A binder for this site on the UPF0235 protein JCR33_10640, from Alphaproteobacteria, faced a mixed chemical problem. The surface was rich in arginine and lysine, whose charged tips invite carboxylates but whose long stems can also rest against nonpolar groups. Among them lay exposed leucines, a few acidic residues and stretches of open backbone, spread over strands and loops. The binder was a nanobody. All structures and changes in binding described here came from a computational model, and none was observed experimentally.

Target sequence: MADANAFWRHVDDGLLLAVRVTPKASADRIEGPLSLDDGSVRLALKVRAVPDKGAANKAVEALIAKAFGVRKSDVAVTSGSTSRLKTVRIDGEPGALASRARTLVEP

Starting nanobody: EVQLVESGGGLVQAGGSLRLSCAASGSIFSINEMGWYRQAPGKQRVVVASIDSDGLKMYSNSVKGRFTISRDNAKNTVYLQMNSLKPEDTAVYYCWLDLEGRGEYWGQGTQVTVSS

This is the structural model for those sequences.
């Protein structure tokens, strides 16, 4: 689709995000969309949490929930639970969520 | 304690190339990520490229295909090869380092100016 360079895609009742997570970082923050060497785009995130017992995943979920203005319960890491490259599902109205995702793309 | 020293900036004509280097010294251990940010006049400092402890490289869309980040772990040095330079690449380029659990460190910046 026209969004081949996008870090998100629509699914039933939400979005799936491709993210790249740096654990044990100095801050919890979203860096923005970045391209990997293979040309794929991921939303780069930093979390202070260690990559242990799901702590990093919970921090990712909280950070994404805050950025998208949804409840933490609406956000879940659905793949890559032990990897820096993760998929995150956000439950909600896909059009509204996609509009929020576009605000994370550099102006 | 931790010092970052950039080199390689300067004036270059559009289409040209520059290679930036950044050596980290001091109490360097547990490097989480290294990279380059840039700040054009009147603009916010934005990420250009990064490389993590596993060697995973990431690039902003504006430099993808033209810039290459690399790293020498033995020397704690990160490089940015900048090819096909454009006037919009004109900025102060900052070396950046994140040490696991200790915070972020920044170089003083090196000016890159691309003239037509």

Residues are numbered sequentially along each chain, not by an antibody scheme. In the starting model, the binder's E33 in CDR1 formed salt bridges with target R20 and K46, and D52 in CDR2 did so with R20 and R84. The binder's M58 lay against target R20, L34 and L36, while Y59 made a backbone-to-backbone hydrogen bond with S35. From CDR3, E100 and G101 held target K24, and E104 reached S26 and R29. This design was the first running best. Every mutation below is in the binder.

With K57I+D98E+E100D installed in round 1, the binder was predicted to be far inferior. K57 had only grazed target S35, L36 and D37, D98 had brushed A25 and S26, and E100 had formed a salt bridge with K24. The variant removed a positive charge and altered the reach of both acids. It could not be placed reliably on the target, so there were no new contacts to show which change mattered.

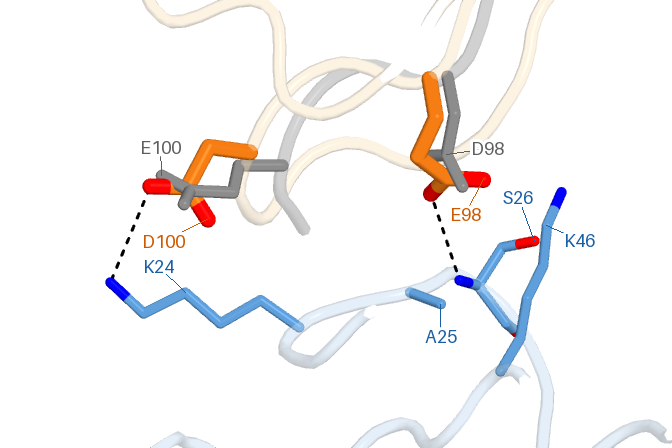
D98E and E100D near target K24, A25, S26 and K46, with old side chains in gray, new ones in orange and target residues in blue. Throughout, dashed lines are the polar contacts of just the one model drawn; the text goes by what most predictions agree on, which may be fewer bonds.

With D52E+S53W+E100Q in round 2, the binder likely ranked below the running best. These mutations lengthened the acid paired with target R20 and R84, put a bulky indole where serine had skimmed R84, and neutralized the partner of K24. Any of them could have disturbed the fit, but no trustworthy complex emerged to tell them apart.

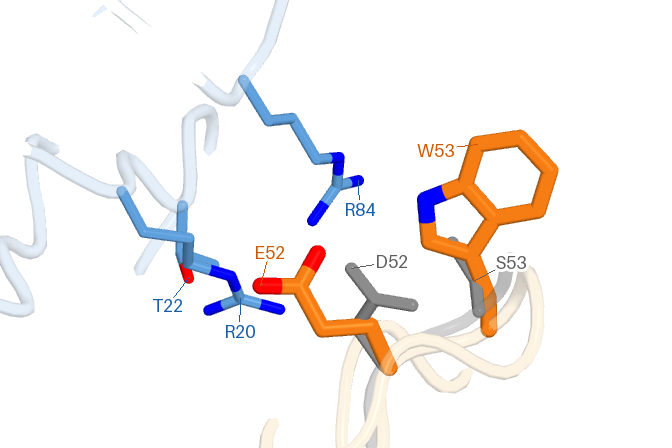
D52E and S53W near target R20, T22 and R84, with the variant laid onto the earlier design's pose.

Carrying E100D alone in round 3, the binder was probably no different in strength from the running best. The shorter acid still lay against target K24 and kept the salt bridge, though the binder's E104 lost its hydrogen bond to S26. A flexible lysine can presumably meet either acid. E100D by itself therefore did not account for round 1.

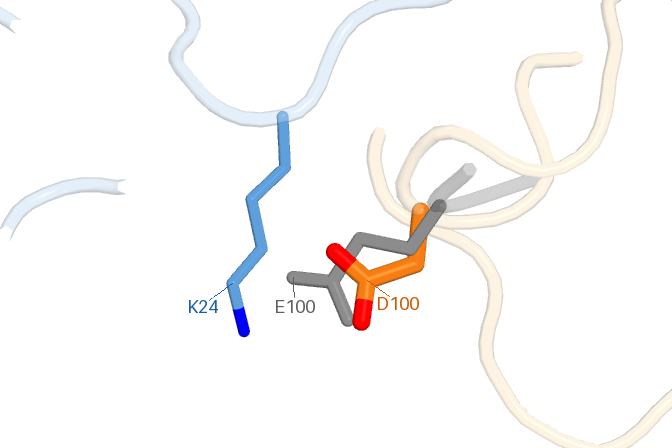
E100D beside target K24.

In round 4, W96Y left the predicted affinity about where it was. The tryptophan in CDR3 had rested against target K46, whereas the smaller tyrosine only just reached it. Close contact between this ring and the lysine apparently contributed little, and the starting design stayed in place.

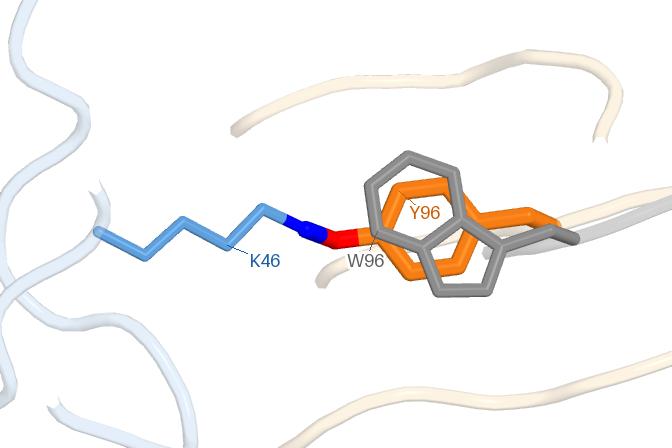
W96Y beside target K46.

Predicted binding after D52F, in round 5, was on par with that of the running best. The phenyl ring gave up the salt bridges to target R20 and R84 and settled against R20 and L85. Elsewhere, the binder's N32 lost its hydrogen bond to the P23 backbone and E33 lost its links to T22 and K46, while E104 picked up a salt bridge with K46. Nonpolar contact and the new ion pair may have offset the losses; in any case, position 52 did not have to be acidic.

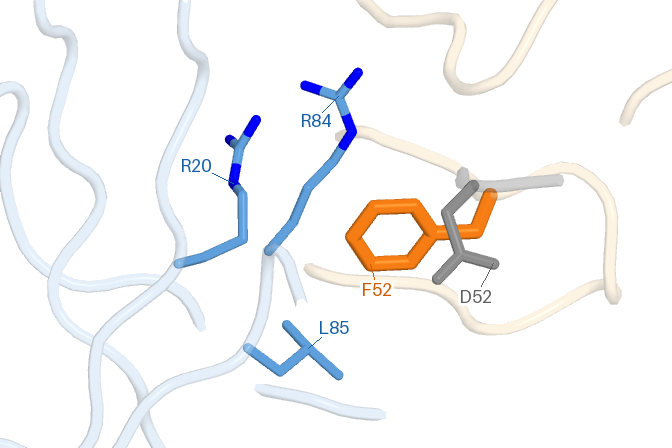
D52F with target R20, R84 and L85, the old binder laid onto the new pose.

With S53Y+K57M+E100W installed in round 6, the binder was expected to prove equivalent. Y53 and M57 stayed as peripheral as the residues they replaced. W100 lay along target K24 without the salt bridge. The binder's D98 gained contact with A25, and both D98 and the G103 backbone formed hydrogen bonds to S26, which E104 released. The charge at position 100 seemed dispensable, at least in this combination.

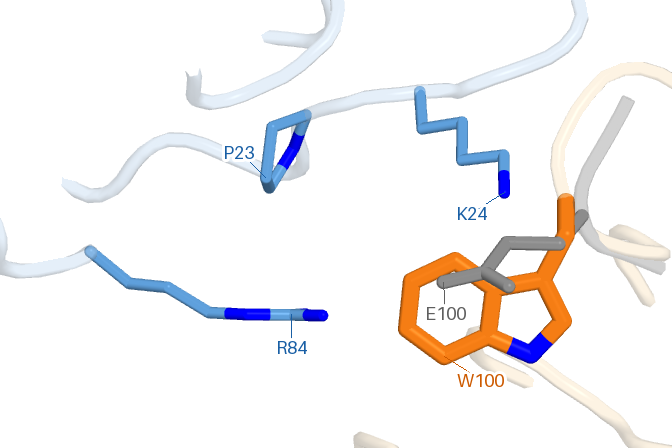
E100W with target P23, K24 and R84.

With M58F+Y59N+D98E in round 7, the computed ranking fell far below the running best. M58 had covered target R20, L34 and L36, and Y59 had paired with S35 through its backbone, which asparagine could in principle also do. The model found no convincing arrangement for the variant. D98E had also been present in round 1, which made it a suspect, but it was never tested alone.

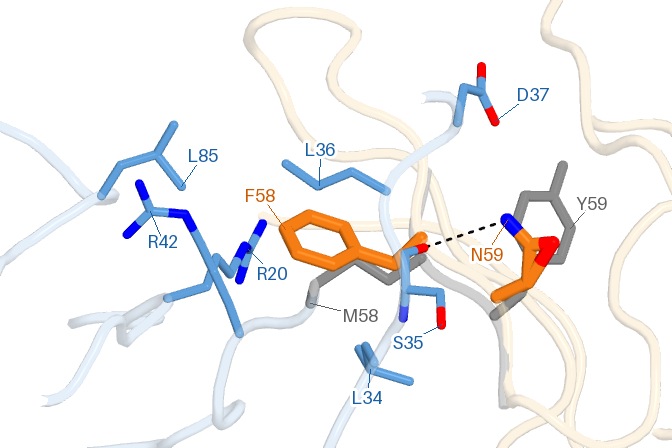
M58F and Y59N near target R20, L34, S35, L36 and D37.

Carrying D98N in round 8, the binder was predicted to be about as strong as the running best. Where aspartate had been marginal, the neutral amide sat against target T22 and hydrogen-bonded to the P23 backbone. The binder's Y37 gained a hydrogen bond to K46, and W96 and E104 made contact with T22 and A25, respectively. However, N32 lost its own bond to P23, E33 lost K46 and E100 lay less closely against K24. This looked like an even exchange of contacts, and it was not kept.

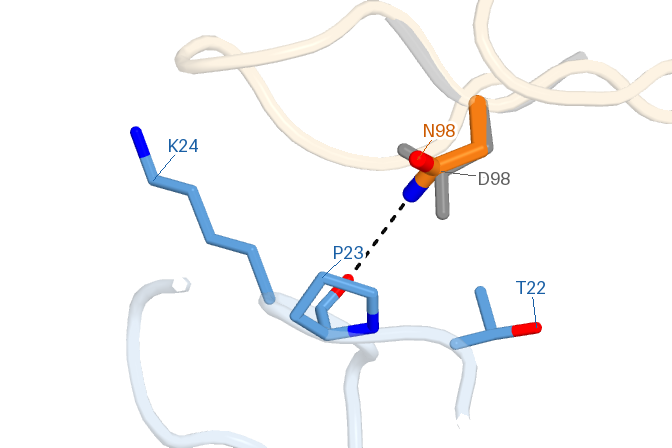
D98N with target T22, P23 and K24, the old binder laid onto the new pose.

In round 9, G103L weakened the predicted affinity. The glycine in CDR3 had made only glancing contact with target S26, and the leucine variant had no dependable docked structure. A projecting, branched side chain may have crowded this part of the loop or changed its shape, though there were no contacts to confirm either idea.

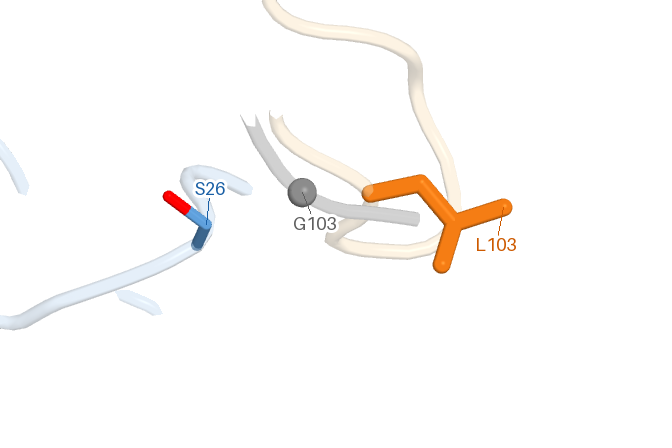
G103L near target S26.

Modelled binding after D52E+M58E+G101Q, in round 10, was far worse than that of the running best. M58E brought a carboxylate to the patch containing target L34 and L36, a plausible penalty even with R20 nearby. The other mutations lengthened the acid facing R20 and R84 and added a side chain to the glycine bonded to the K24 backbone. The placement of the variant was too uncertain to apportion the loss.

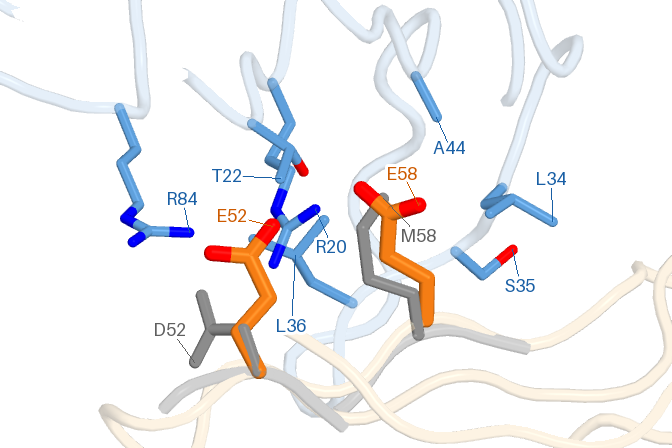
M58E and D52E near target R20, L34, L36 and R84, with the variant laid onto the earlier design's pose.

With S50L+M58Y+W96Y installed in round 11, the binder was predicted to be far superior, and it became the running best. In CDR2, S50 had made no lasting contact, whereas L50 lightly met target R20 and L34. Y58 covered R20, L34 and L36 as methionine had, and Y96 grazed T22 and K46. The pose shifted: the binder's N32 left P23 for R84, E33 exchanged its salt bridge with K46 for one with R84, and Y37 moved its hydrogen bond from E31 to K46.

A leucine and a broad aromatic ring plausibly suited a patch built from leucines and an arginine stem. W96Y had been neutral alone, which pointed toward the CDR2 pair, but the gain could be assigned only to the combination.

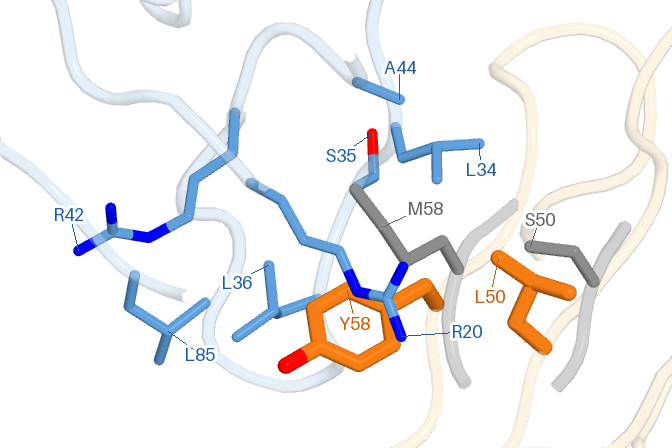
M58Y and S50L with target R20, L34, S35 and L36.

With L50H in round 12, the binder likely ranked far below the new running best. Histidine touched target R20 and L34 as lightly as leucine had, and also brushed K46, but the pose shifted again. The binder's E33 returned to K46, Y37 returned to E31, D52 formed a salt bridge with R20, and N32 and E33 let go of R84. Much of this resembled the starting arrangement. I inferred that leucine helped set how the nanobody was seated, in a way that neither the polar imidazole nor the original serine did.

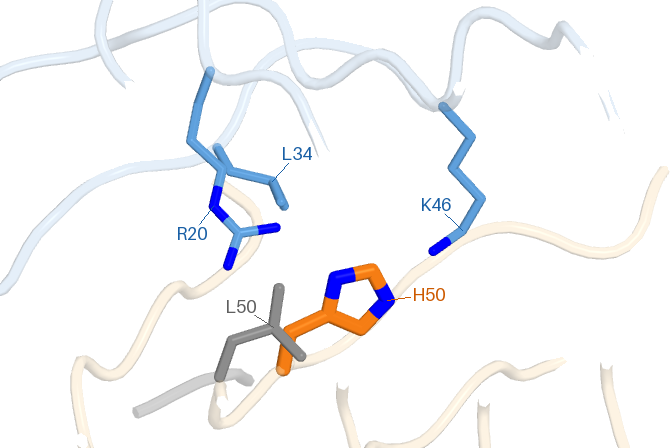
L50H with target R20, L34 and K46.

Carrying L50Y+Y59N+Y96L in round 13, the binder was probably far weaker than the running best. The variant put a large ring near target R20 and L34, changed the residue paired with S35, and removed the ring near T22 and K46. It yielded no credible complex. The result fitted a preference for leucine at position 50, but Y59N, shared with round 7, or Y96L could also have been responsible.

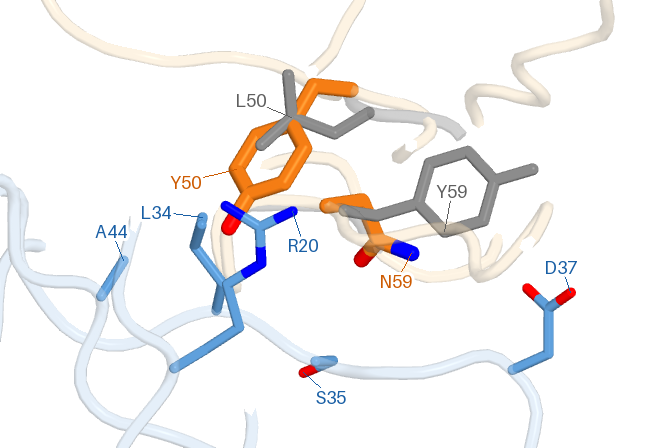
L50Y and Y59N near target R20, L34, S35 and D37.

In round 14, L56W+G101Y+G103Q sharply lowered the predicted affinity. L56 had been at the fringe of target L85, the G101 backbone had hydrogen-bonded to K24, and G103 had just reached that lysine. Each mutation added bulk, so crowding was a reasonable guess, but the model could not settle on a binding geometry.

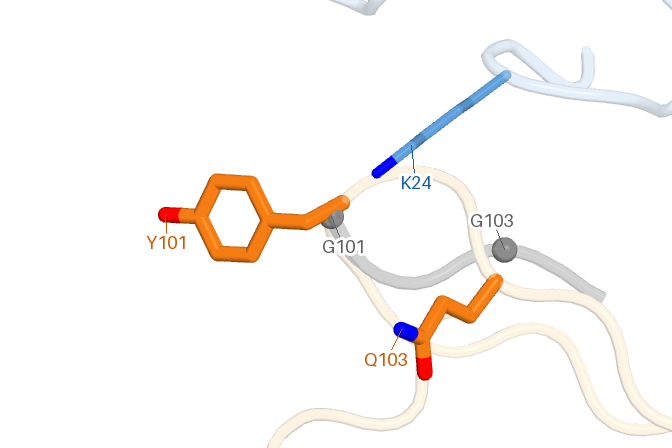
G101Y and G103Q near target K24, with the variant laid onto the earlier design's pose.

Predicted binding after G101S, in round 15, was better than that of the running best, and the serine was carried forward. It kept the backbone hydrogen bond to target K24 and made no new contact of its own. The changes lay elsewhere: the binder's Y37 now lay against E31 and hydrogen-bonded to it, while N32 lost contact with R84. A small side chain may have restrained CDR3 without crowding it, although the local contacts did not explain the gain.

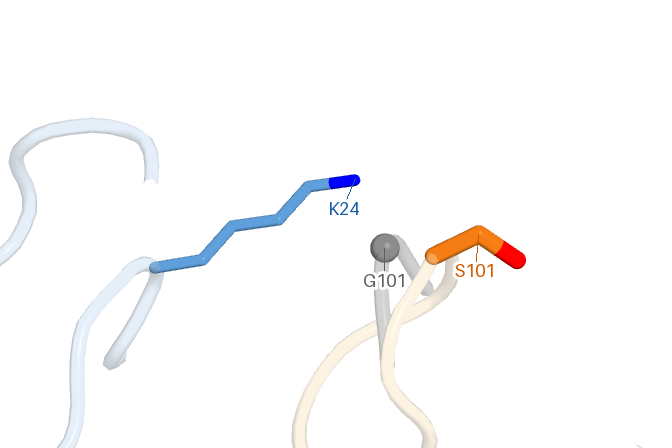
G101S beside target K24.

With Y58L installed in round 16, the binder was expected to be inferior. Leucine still contacted target R20, L34 and L36, but the binder's Y37 lost its close fit against E31 and its hydrogen bond to K46, and E104 lost its salt bridge with K46. Being hydrophobic was evidently not enough here. The broader tyrosine probably supported an orientation that kept those other contacts in reach, and it was retained.

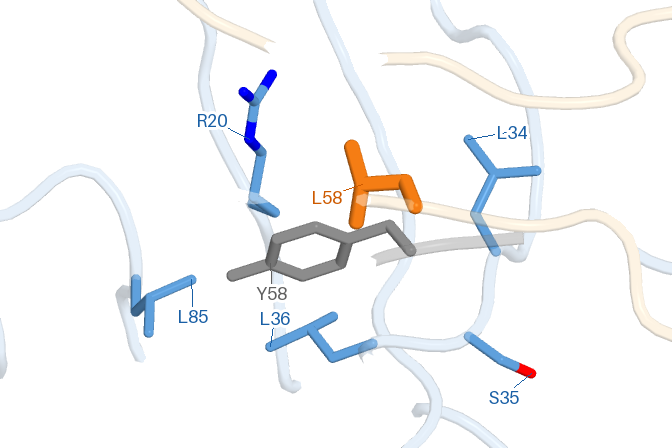
Y58L with target R20, L34, L36 and L85.

With G103P in round 17, the binder ranked above the running best in the predictions and took its place. Glycine had only skimmed target K24, whereas the proline ring nestled against both T22 and K24. The binder's E100 gained a backbone hydrogen bond to K24, and N32 regained R84. Proline offers a compact nonpolar surface and restricts the backbone, which may explain why it suited a position where leucine, in the starting design, had not.

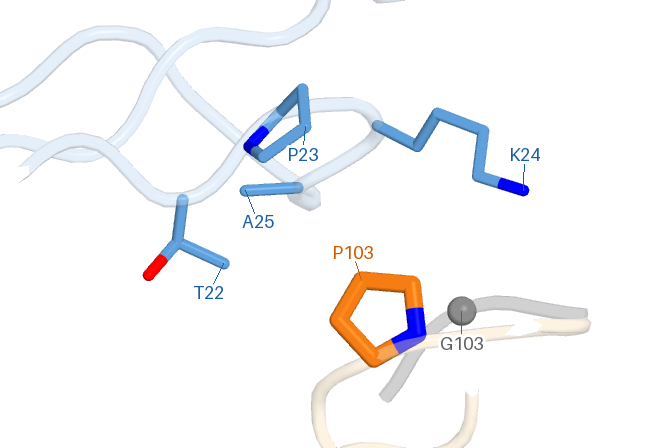
G103P with target T22, P23, K24 and A25.

Carrying E104N in round 18, the binder was predicted to be far weaker than the running best. The glutamate had formed salt bridges with target R29 and K46, hydrogen-bonded to both the side chain and the backbone of S26, and lain against A25 and K46. The shorter, neutral asparagine kept only faint contact with A25, S26 and K46. A salt bridge gained between the binder's E33 and target R84 did not compensate. Both charge and reach probably mattered, though this mutation removed them together.

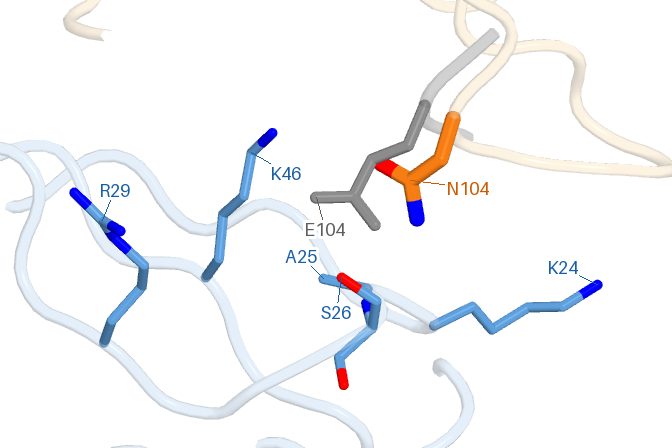
E104N with target K24, A25, S26, R29 and K46.

The best design overall was therefore that of round 17, carrying S50L+M58Y+W96Y+G101S+G103P. It was predicted to bind far better than the start, and its interface was modelled with confidence.

Final nanobody: EVQLVESGGGLVQAGGSLRLSCAASGSIFSINEMGWYRQAPGKQRVVVALIDSDGLKYYSNSVKGRFTISRDNAKNTVYLQMNSLKPEDTAVYYCYLDLESRPEYWGQGTQVTVSS

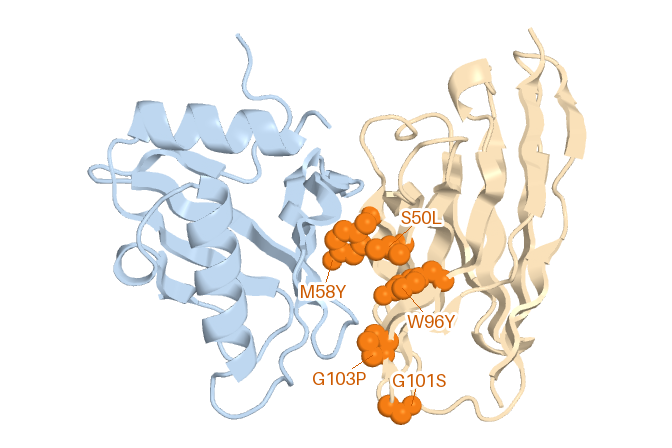
The whole final complex, with the target in pale blue, the binder in pale orange and the side chains that differ from the start as orange spheres.

For this target, the predictions favored a nonpolar patch together with a well-placed acid. Target R20, L34 and L36 were best met by tyrosine at binder position 58, with leucine beside it at 50. Target S26, R29 and K46 called for glutamate at 104. Along the loop around target K24, the preferred residues were small: serine at 101 and proline at 103. Supporting these in the final model were the binder's E33 paired with R20, D98 with R84, Y37 with E31 and K46, V47 with L34, and the Y59 backbone with S35.

The predictions argued against histidine at 50, leucine at 58 or 103, and a short neutral amide at 104. Bulky residues at 101, an acid at 58, D52E, Y59N and D98E appeared only in unfavorable combinations, so the case against each was weaker. Positions 52, 96 and 100 tolerated some substitutions in the starting design. Although the site was basic, the computed gains came from uncharged residues that seemed to improve the fit while leaving E104 in place.